Mutating a minibinder against a GYD family protein

The target is a GYD family protein from Methanomicrobiales, or possibly one domain of it. The site spans a helix, a neighbouring strand and nearby loops.

Target sequence: MMFIALAKFKKSLSKEVVEQNMKDIETDTEGEIKYHGIYWTLGRYDTVVMFEAPDEKAAMNMVLRRADRMEIEMLVAVPADESHPSGPV

Starting minibinder, 63 residues: SPTVAMLKALIDQDGAGVVYTNSEKLVKSWKKEVEKYVKGRNFKVEIKKLPNGLYRLVAVELN

Here is the predicted structure of the unmutated complex.
Amino acid sequence: MMFIALAKFKKSLSKEVVEQNMKDIETDTEGEIKYHGIYWTLGRYDTVVMFEAPDEKAAMNMVLRRADRMEIEMLVAVPADESHPSGPV
Amino acid sequence: SPTVAMLKALIDQDGAGVVYTNSEKLVKSWKKEVEKYVKGRNFKVEIKKLPNGLYRLVAVELN
């Protein structure tokens, strides 16, 4: 399943926050999480991440692991340009 | 490069910046630009390849 995480850090950015975020990403990649993109963003969110996980539980565990440090909005994503044979839709 | 511009801003603001890409060519090019930018400023600039196929470029002040 594909997910998009829209995130803000709970603390102001600092060397310490950046280093912890790097450690968190490494921990995810050792597990079931496959990152497709990791972006710094301007505006409402600080970072936007596109990733793949086997199910909603795996995606939730990623969020819970860092909930003390980040506020995360999670989107379940399906590619918009996916071709389908004419049929049941 | 918008990525290098963002990294320079993070370096100046926080003393640390990080960016990720799946392109080895890009991350090596970014490292050269960042090394020039922090020359004489006691920074560590490193590339690390992560298990997920991403490359990480980090620049951290060593003070």

At the start, the binder's first strand forms a backbone hydrogen bond to target W40, its sheet lies against the target helix around M22 and E26, and its first helix covers target W40 and L42. Every structure and outcome here is computed, so each verdict rests on prediction and none on experiment. Each mutant is made from and compared with the reference, the best design so far.

What does L54R do? Computed binding goes down sharply. L54, on the binder's third strand, rests against target I38, whereas the arginine mutant cannot be placed reliably. A charged group is probably a poor partner for that hydrophobic side chain.

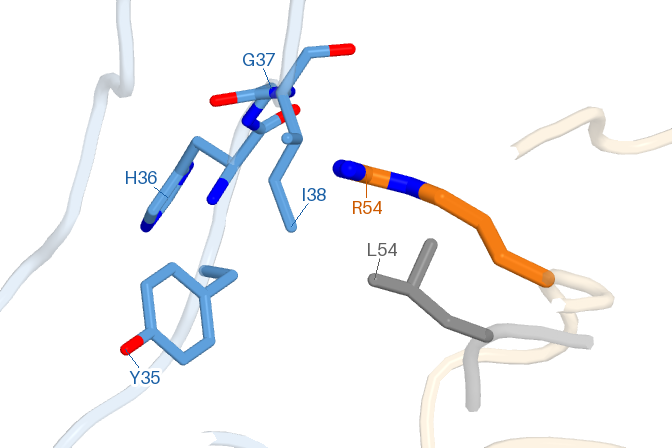
L54R beside target Y35, H36 and I38, with the old side chain gray, the new one orange and target residues blue. The close-ups each come from a single predicted structure, whose polar contacts are dashed; a bond that most other predictions lack is treated as absent in the text.

How does Y20I+E61Q fare? It ranks far lower. In the reference, binder Y20 lies against target I25 and I38, and binder E61 makes a backbone hydrogen bond to target K15. The mutant has no dependable pose, and the loss cannot be divided between its two mutations.

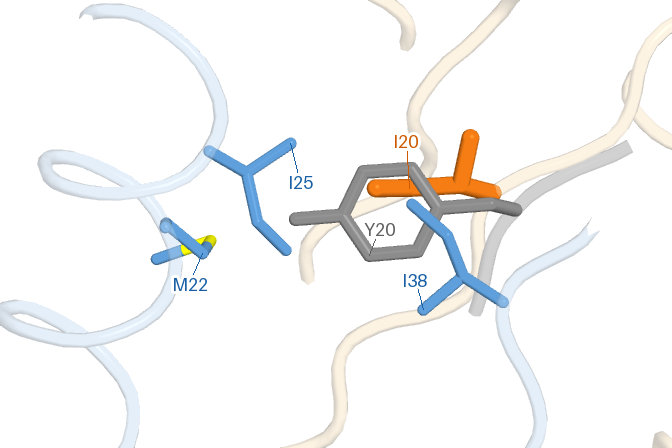
Y20I near target M22, I25 and I38, with the mutant laid onto the reference pose.

What happens with L10I? Predicted binding is reduced. L10, in the binder's first helix, leans on target W40, and with isoleucine the docking becomes uncertain. The two side chains are the same size, so branching next to the backbone may fit the tryptophan, or the helix itself, less well.

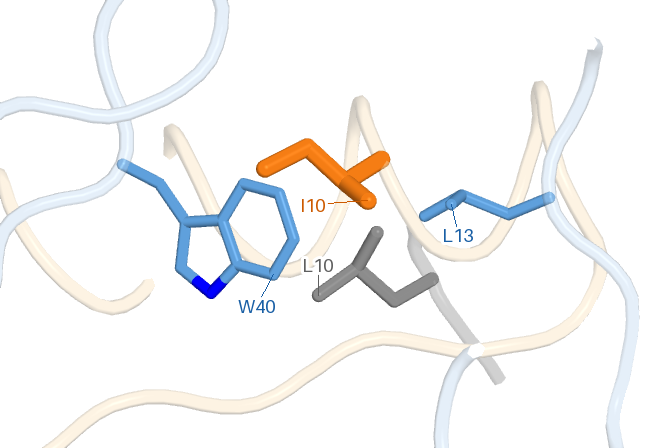
L10I with target L13 and W40.

What is the effect of R56M? Computed binding falls steeply. R56, on the binder's third strand, touches target M22 and forms a salt bridge with target E26. Methionine cannot pair charges, which may contribute, but there is no trustworthy pose to confirm the cause.

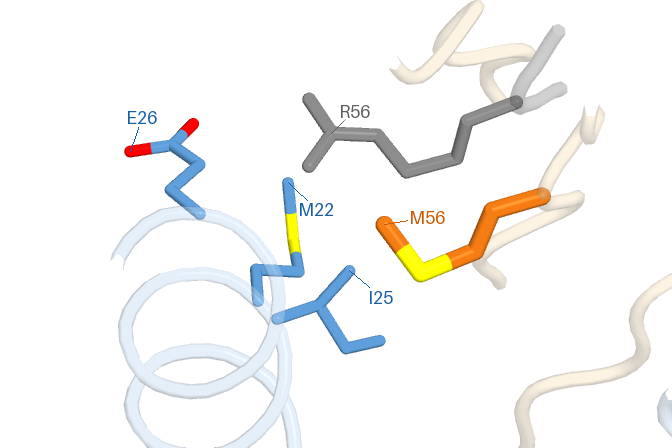
R56M with target M22, I25 and E26.

And Y20A+R56M? This mutant also ranks far lower, with no clear placement on the target. It removes both the ring that meets target I25 and I38 and the charge that meets E26. R56M is already very costly here, so the alanine's share is unknown.

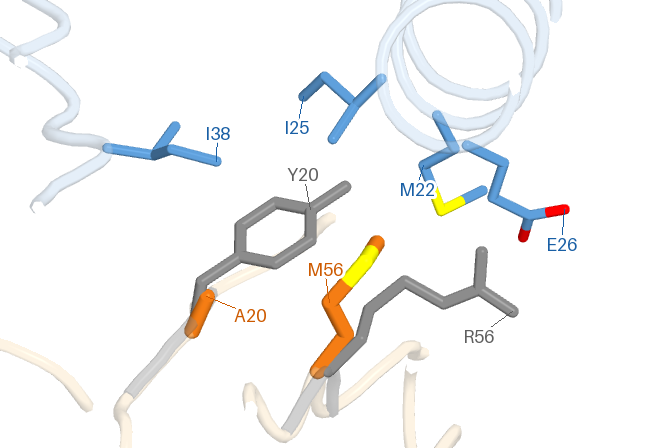
Y20A+R56M laid onto the reference pose, near target M22, I25, E26 and I38.

What does A16I do? Predicted binding is improved, and this mutant becomes the reference. Alanine, on the binder's first strand, reaches only target K15, while isoleucine also meets target V18. The larger side chain probably fills space against the target helix.

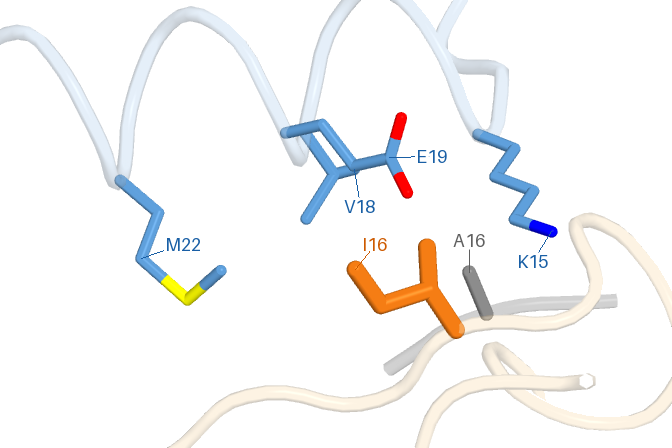
A16I facing target K15, V18, E19 and M22.

How does D14I+V58K compare? It ranks higher, and both mutations are carried forward. Position 14, in the binder's first helix, still touches target L13 and S14, now with a hydrophobic side chain that may suit the leucine better. K58, on the third strand, keeps valine's contact with target M22, and binder Y20 gains a hydrogen bond to target E26. Neither mutation can be credited alone.

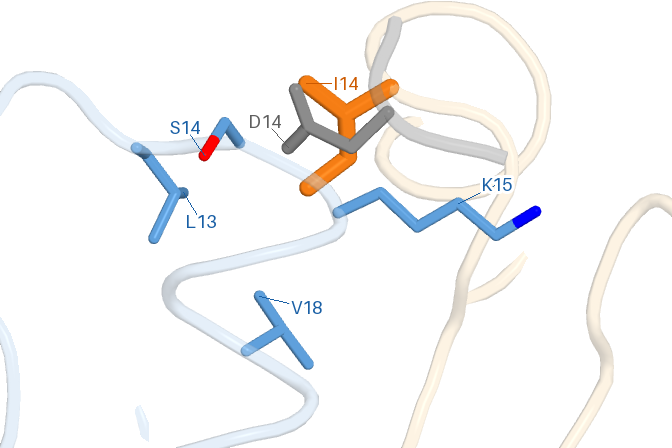
D14I beside target L13, S14, K15 and V18.

What about R56S? Predicted binding is essentially unchanged, so the reference keeps arginine. Serine only grazes target M22, and target E26 loses both the salt bridge from position 56 and the hydrogen bond from binder Y20. Meanwhile binder K48 settles against E26 and binder V18 against target W40, which may compensate. That salt bridge is thus dispensable here. R56M belongs to an earlier background, and the contacts do not explain the difference.

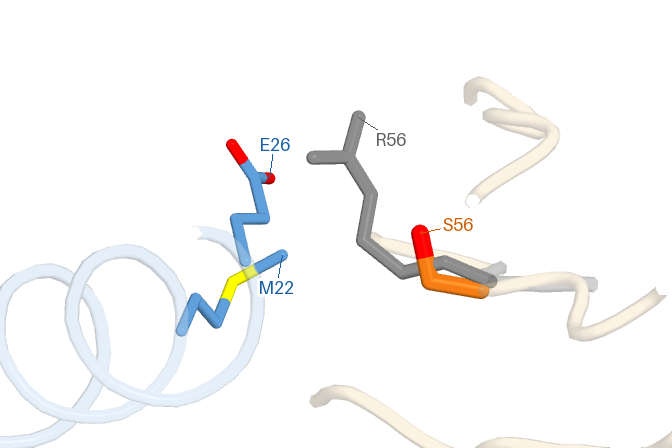
R56S with target M22 and E26.

What follows from Y20L? Computed binding goes down by a wide margin. Binder Y20 spans target I25 and I38 and hydrogen-bonds to E26, while the leucine mutant finds no convincing pose. Since R56S loses that hydrogen bond at no evident cost, the broad aromatic ring is probably what matters most.

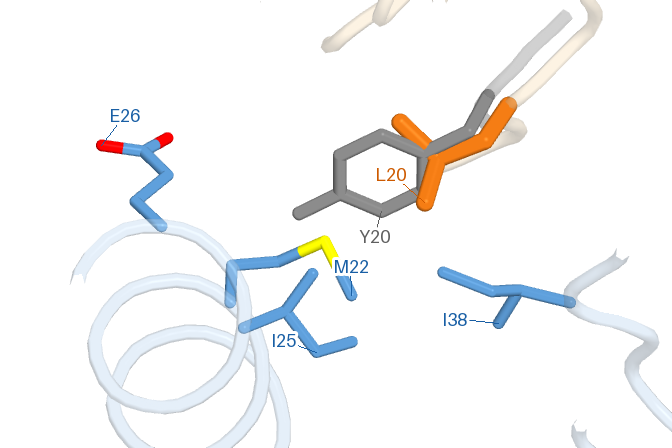
Y20L among target M22, I25, E26 and I38.

Where does L50H+N52D rank? It ranks lower. Histidine, on the binder's second strand, touches target E26 as leucine does. In the following loop, N52 rests on target K34, whereas aspartate only brushes K34 and its surroundings. Binder V18 also loses target M22, and binder Y20 its hydrogen bond. Either mutation could be responsible.

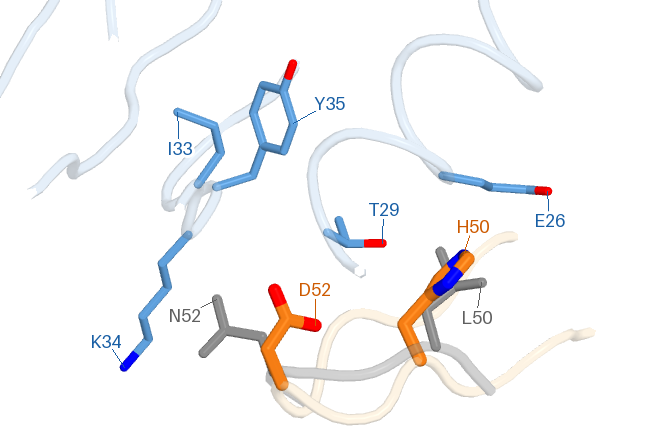
L50H+N52D with target E26, T29, I33, K34 and Y35.

What does P51N change? Computed binding stays about level, and the mutation is not kept. Binder P51 skims target T29, and asparagine skims T29 and E30, so this position seems peripheral. Binder N52 loses its contact with target K34 without evident penalty.

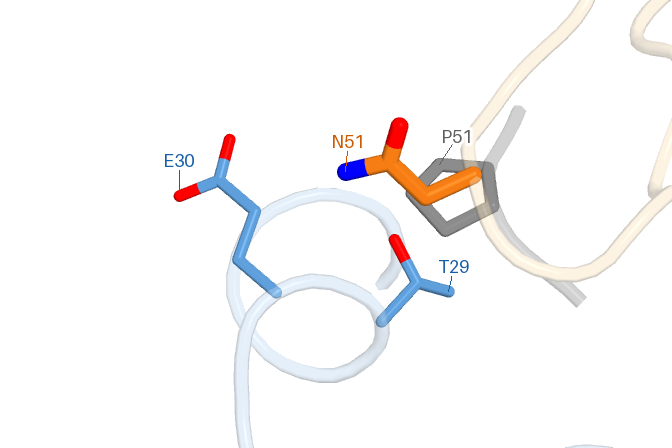
P51N near target T29 and E30.

How does I16E fare? It ranks about the same, and isoleucine stays. In the current background, both side chains lie against target K15, V18 and E19. Glutamate brings a like charge close to E19, but binder K58 gains a salt bridge to that residue, perhaps offsetting the repulsion. Reach may count for more than hydrophobicity at position 16.

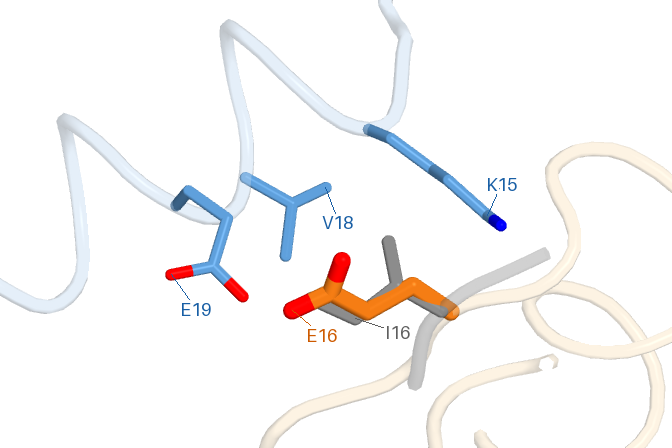
I16E facing target K15, V18 and E19.

What happens with I14E+I16L? Predicted binding is reduced. Leucine keeps the target partners of binder I16. Glutamate at 14 leaves target L13 for K15, hydrogen-bonding to its backbone, while binder E61 loses its own backbone bond to K15. Binder L10 picks up target L13. The rearrangement suggests position 14 as the cause, though it is not tested alone.

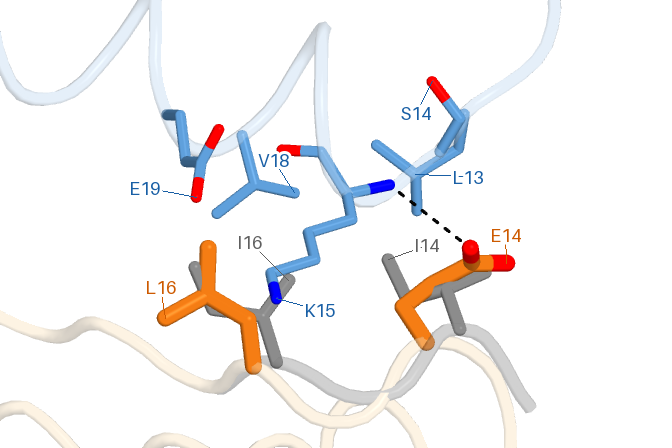
I14E+I16L with target L13, S14, K15, V18 and E19.

What is the effect of M6I+V18W? Computed binding goes down heavily. Position 6, in the binder's first helix, still touches target W40. Tryptophan, on the first strand, keeps the backbone bond to W40 and the contact with target M22, gives up target V18, and spreads over target N21, I25, I38 and W40. These contacts do not explain the loss. The bulky ring may crowd the interface, or isoleucine may suit the helix poorly.

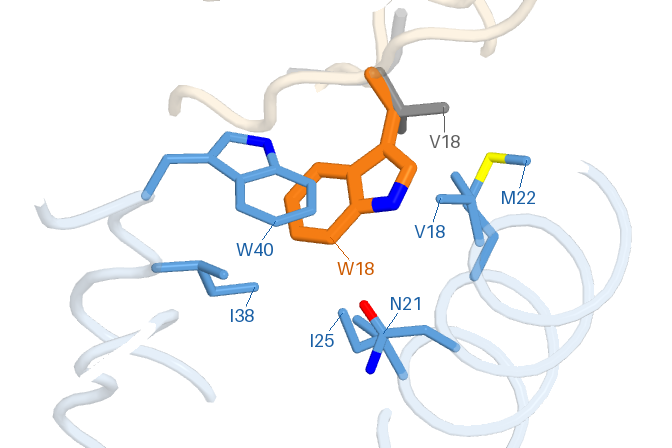
V18W among target V18, N21, M22, I25, I38 and W40.

How does I16Y+V60R compare? It ranks lower. Tyrosine meets the same target residues as binder I16. V60, on the binder's third strand, lightly touches target K15 and E19, while arginine finds no lasting partner. Binder I14 gains target V18, but binder V18 loses it, and binder N52 and E61 lose their links to target K34 and K15. The cost may lie in these scattered shifts.

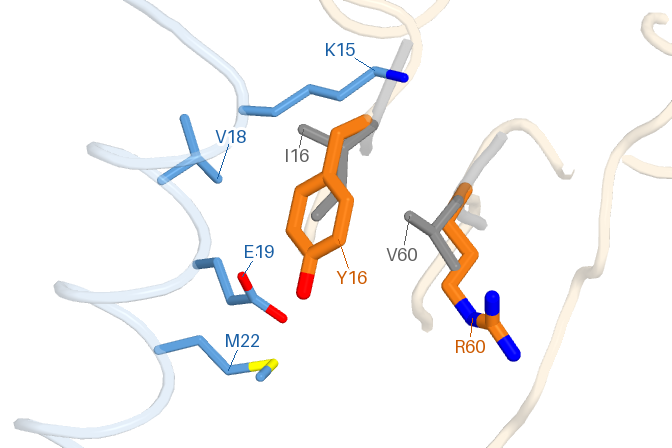
I16Y+V60R near target K15, V18, E19 and M22.

What does N52K do? Computed binding goes up, and this mutant becomes the reference. Where asparagine rests only on target K34, lysine lies along I33 and K34 and hydrogen-bonds to the backbone of target T29 and G31. Its long, positively charged side chain probably suits the carbonyl oxygens exposed at the end of the target helix. Binder N22 also gains a hydrogen bond to the backbone of target Y35, and binder L54 settles against Y35 and I38.

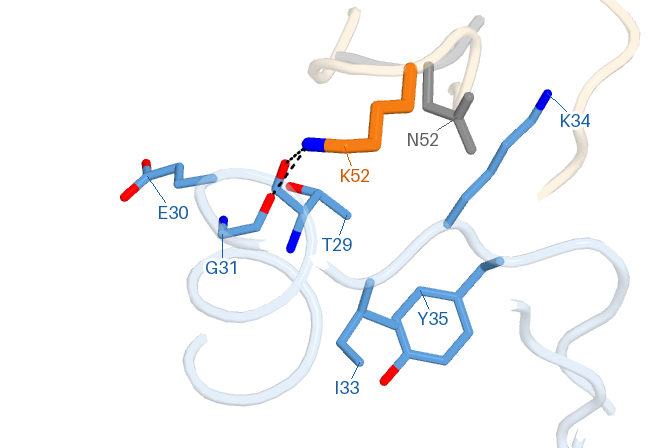
N52K with target T29, G31, I33, K34 and Y35.

The best design overall is A16I+D14I+V58K+N52K. It ranks far higher than the start, and its interface is predicted with confidence.

Final sequence: SPTVAMLKALIDQIGIGVVYTNSEKLVKSWKKEVEKYVKGRNFKVEIKKLPKGLYRLKAVELN

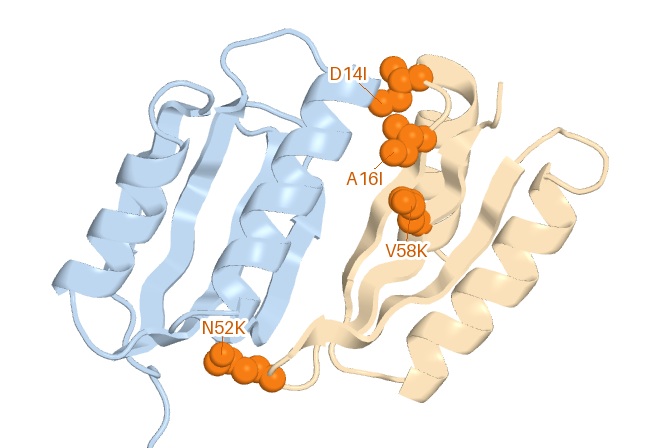
The final complex, with the target pale blue, the binder pale orange and the side chains that differ from the start as orange spheres.

What does this target want from a binder? The predictions favor a strand hydrogen-bonded through its backbone to target W40, surrounded by well-fitted hydrophobic side chains. The clearest cases are aromatic binder Y20 over target I25 and I38, binder L54 against I38, and binder L10 against W40. At the edges, they favor a side chain larger than alanine at binder position 16, and lysine at 52 to reach the end of the target helix. Binder I14 and K58 are favored as a pair.

They disfavor arginine at binder position 54, isoleucine at 10, loss of the ring at 20, and M6I+V18W despite its wider contacts. Binder position 51 tolerates asparagine. Position 56 is less clear-cut: arginine pairs with target E26, serine does about as well in a later background, and methionine is predicted to cost heavily in the starting one.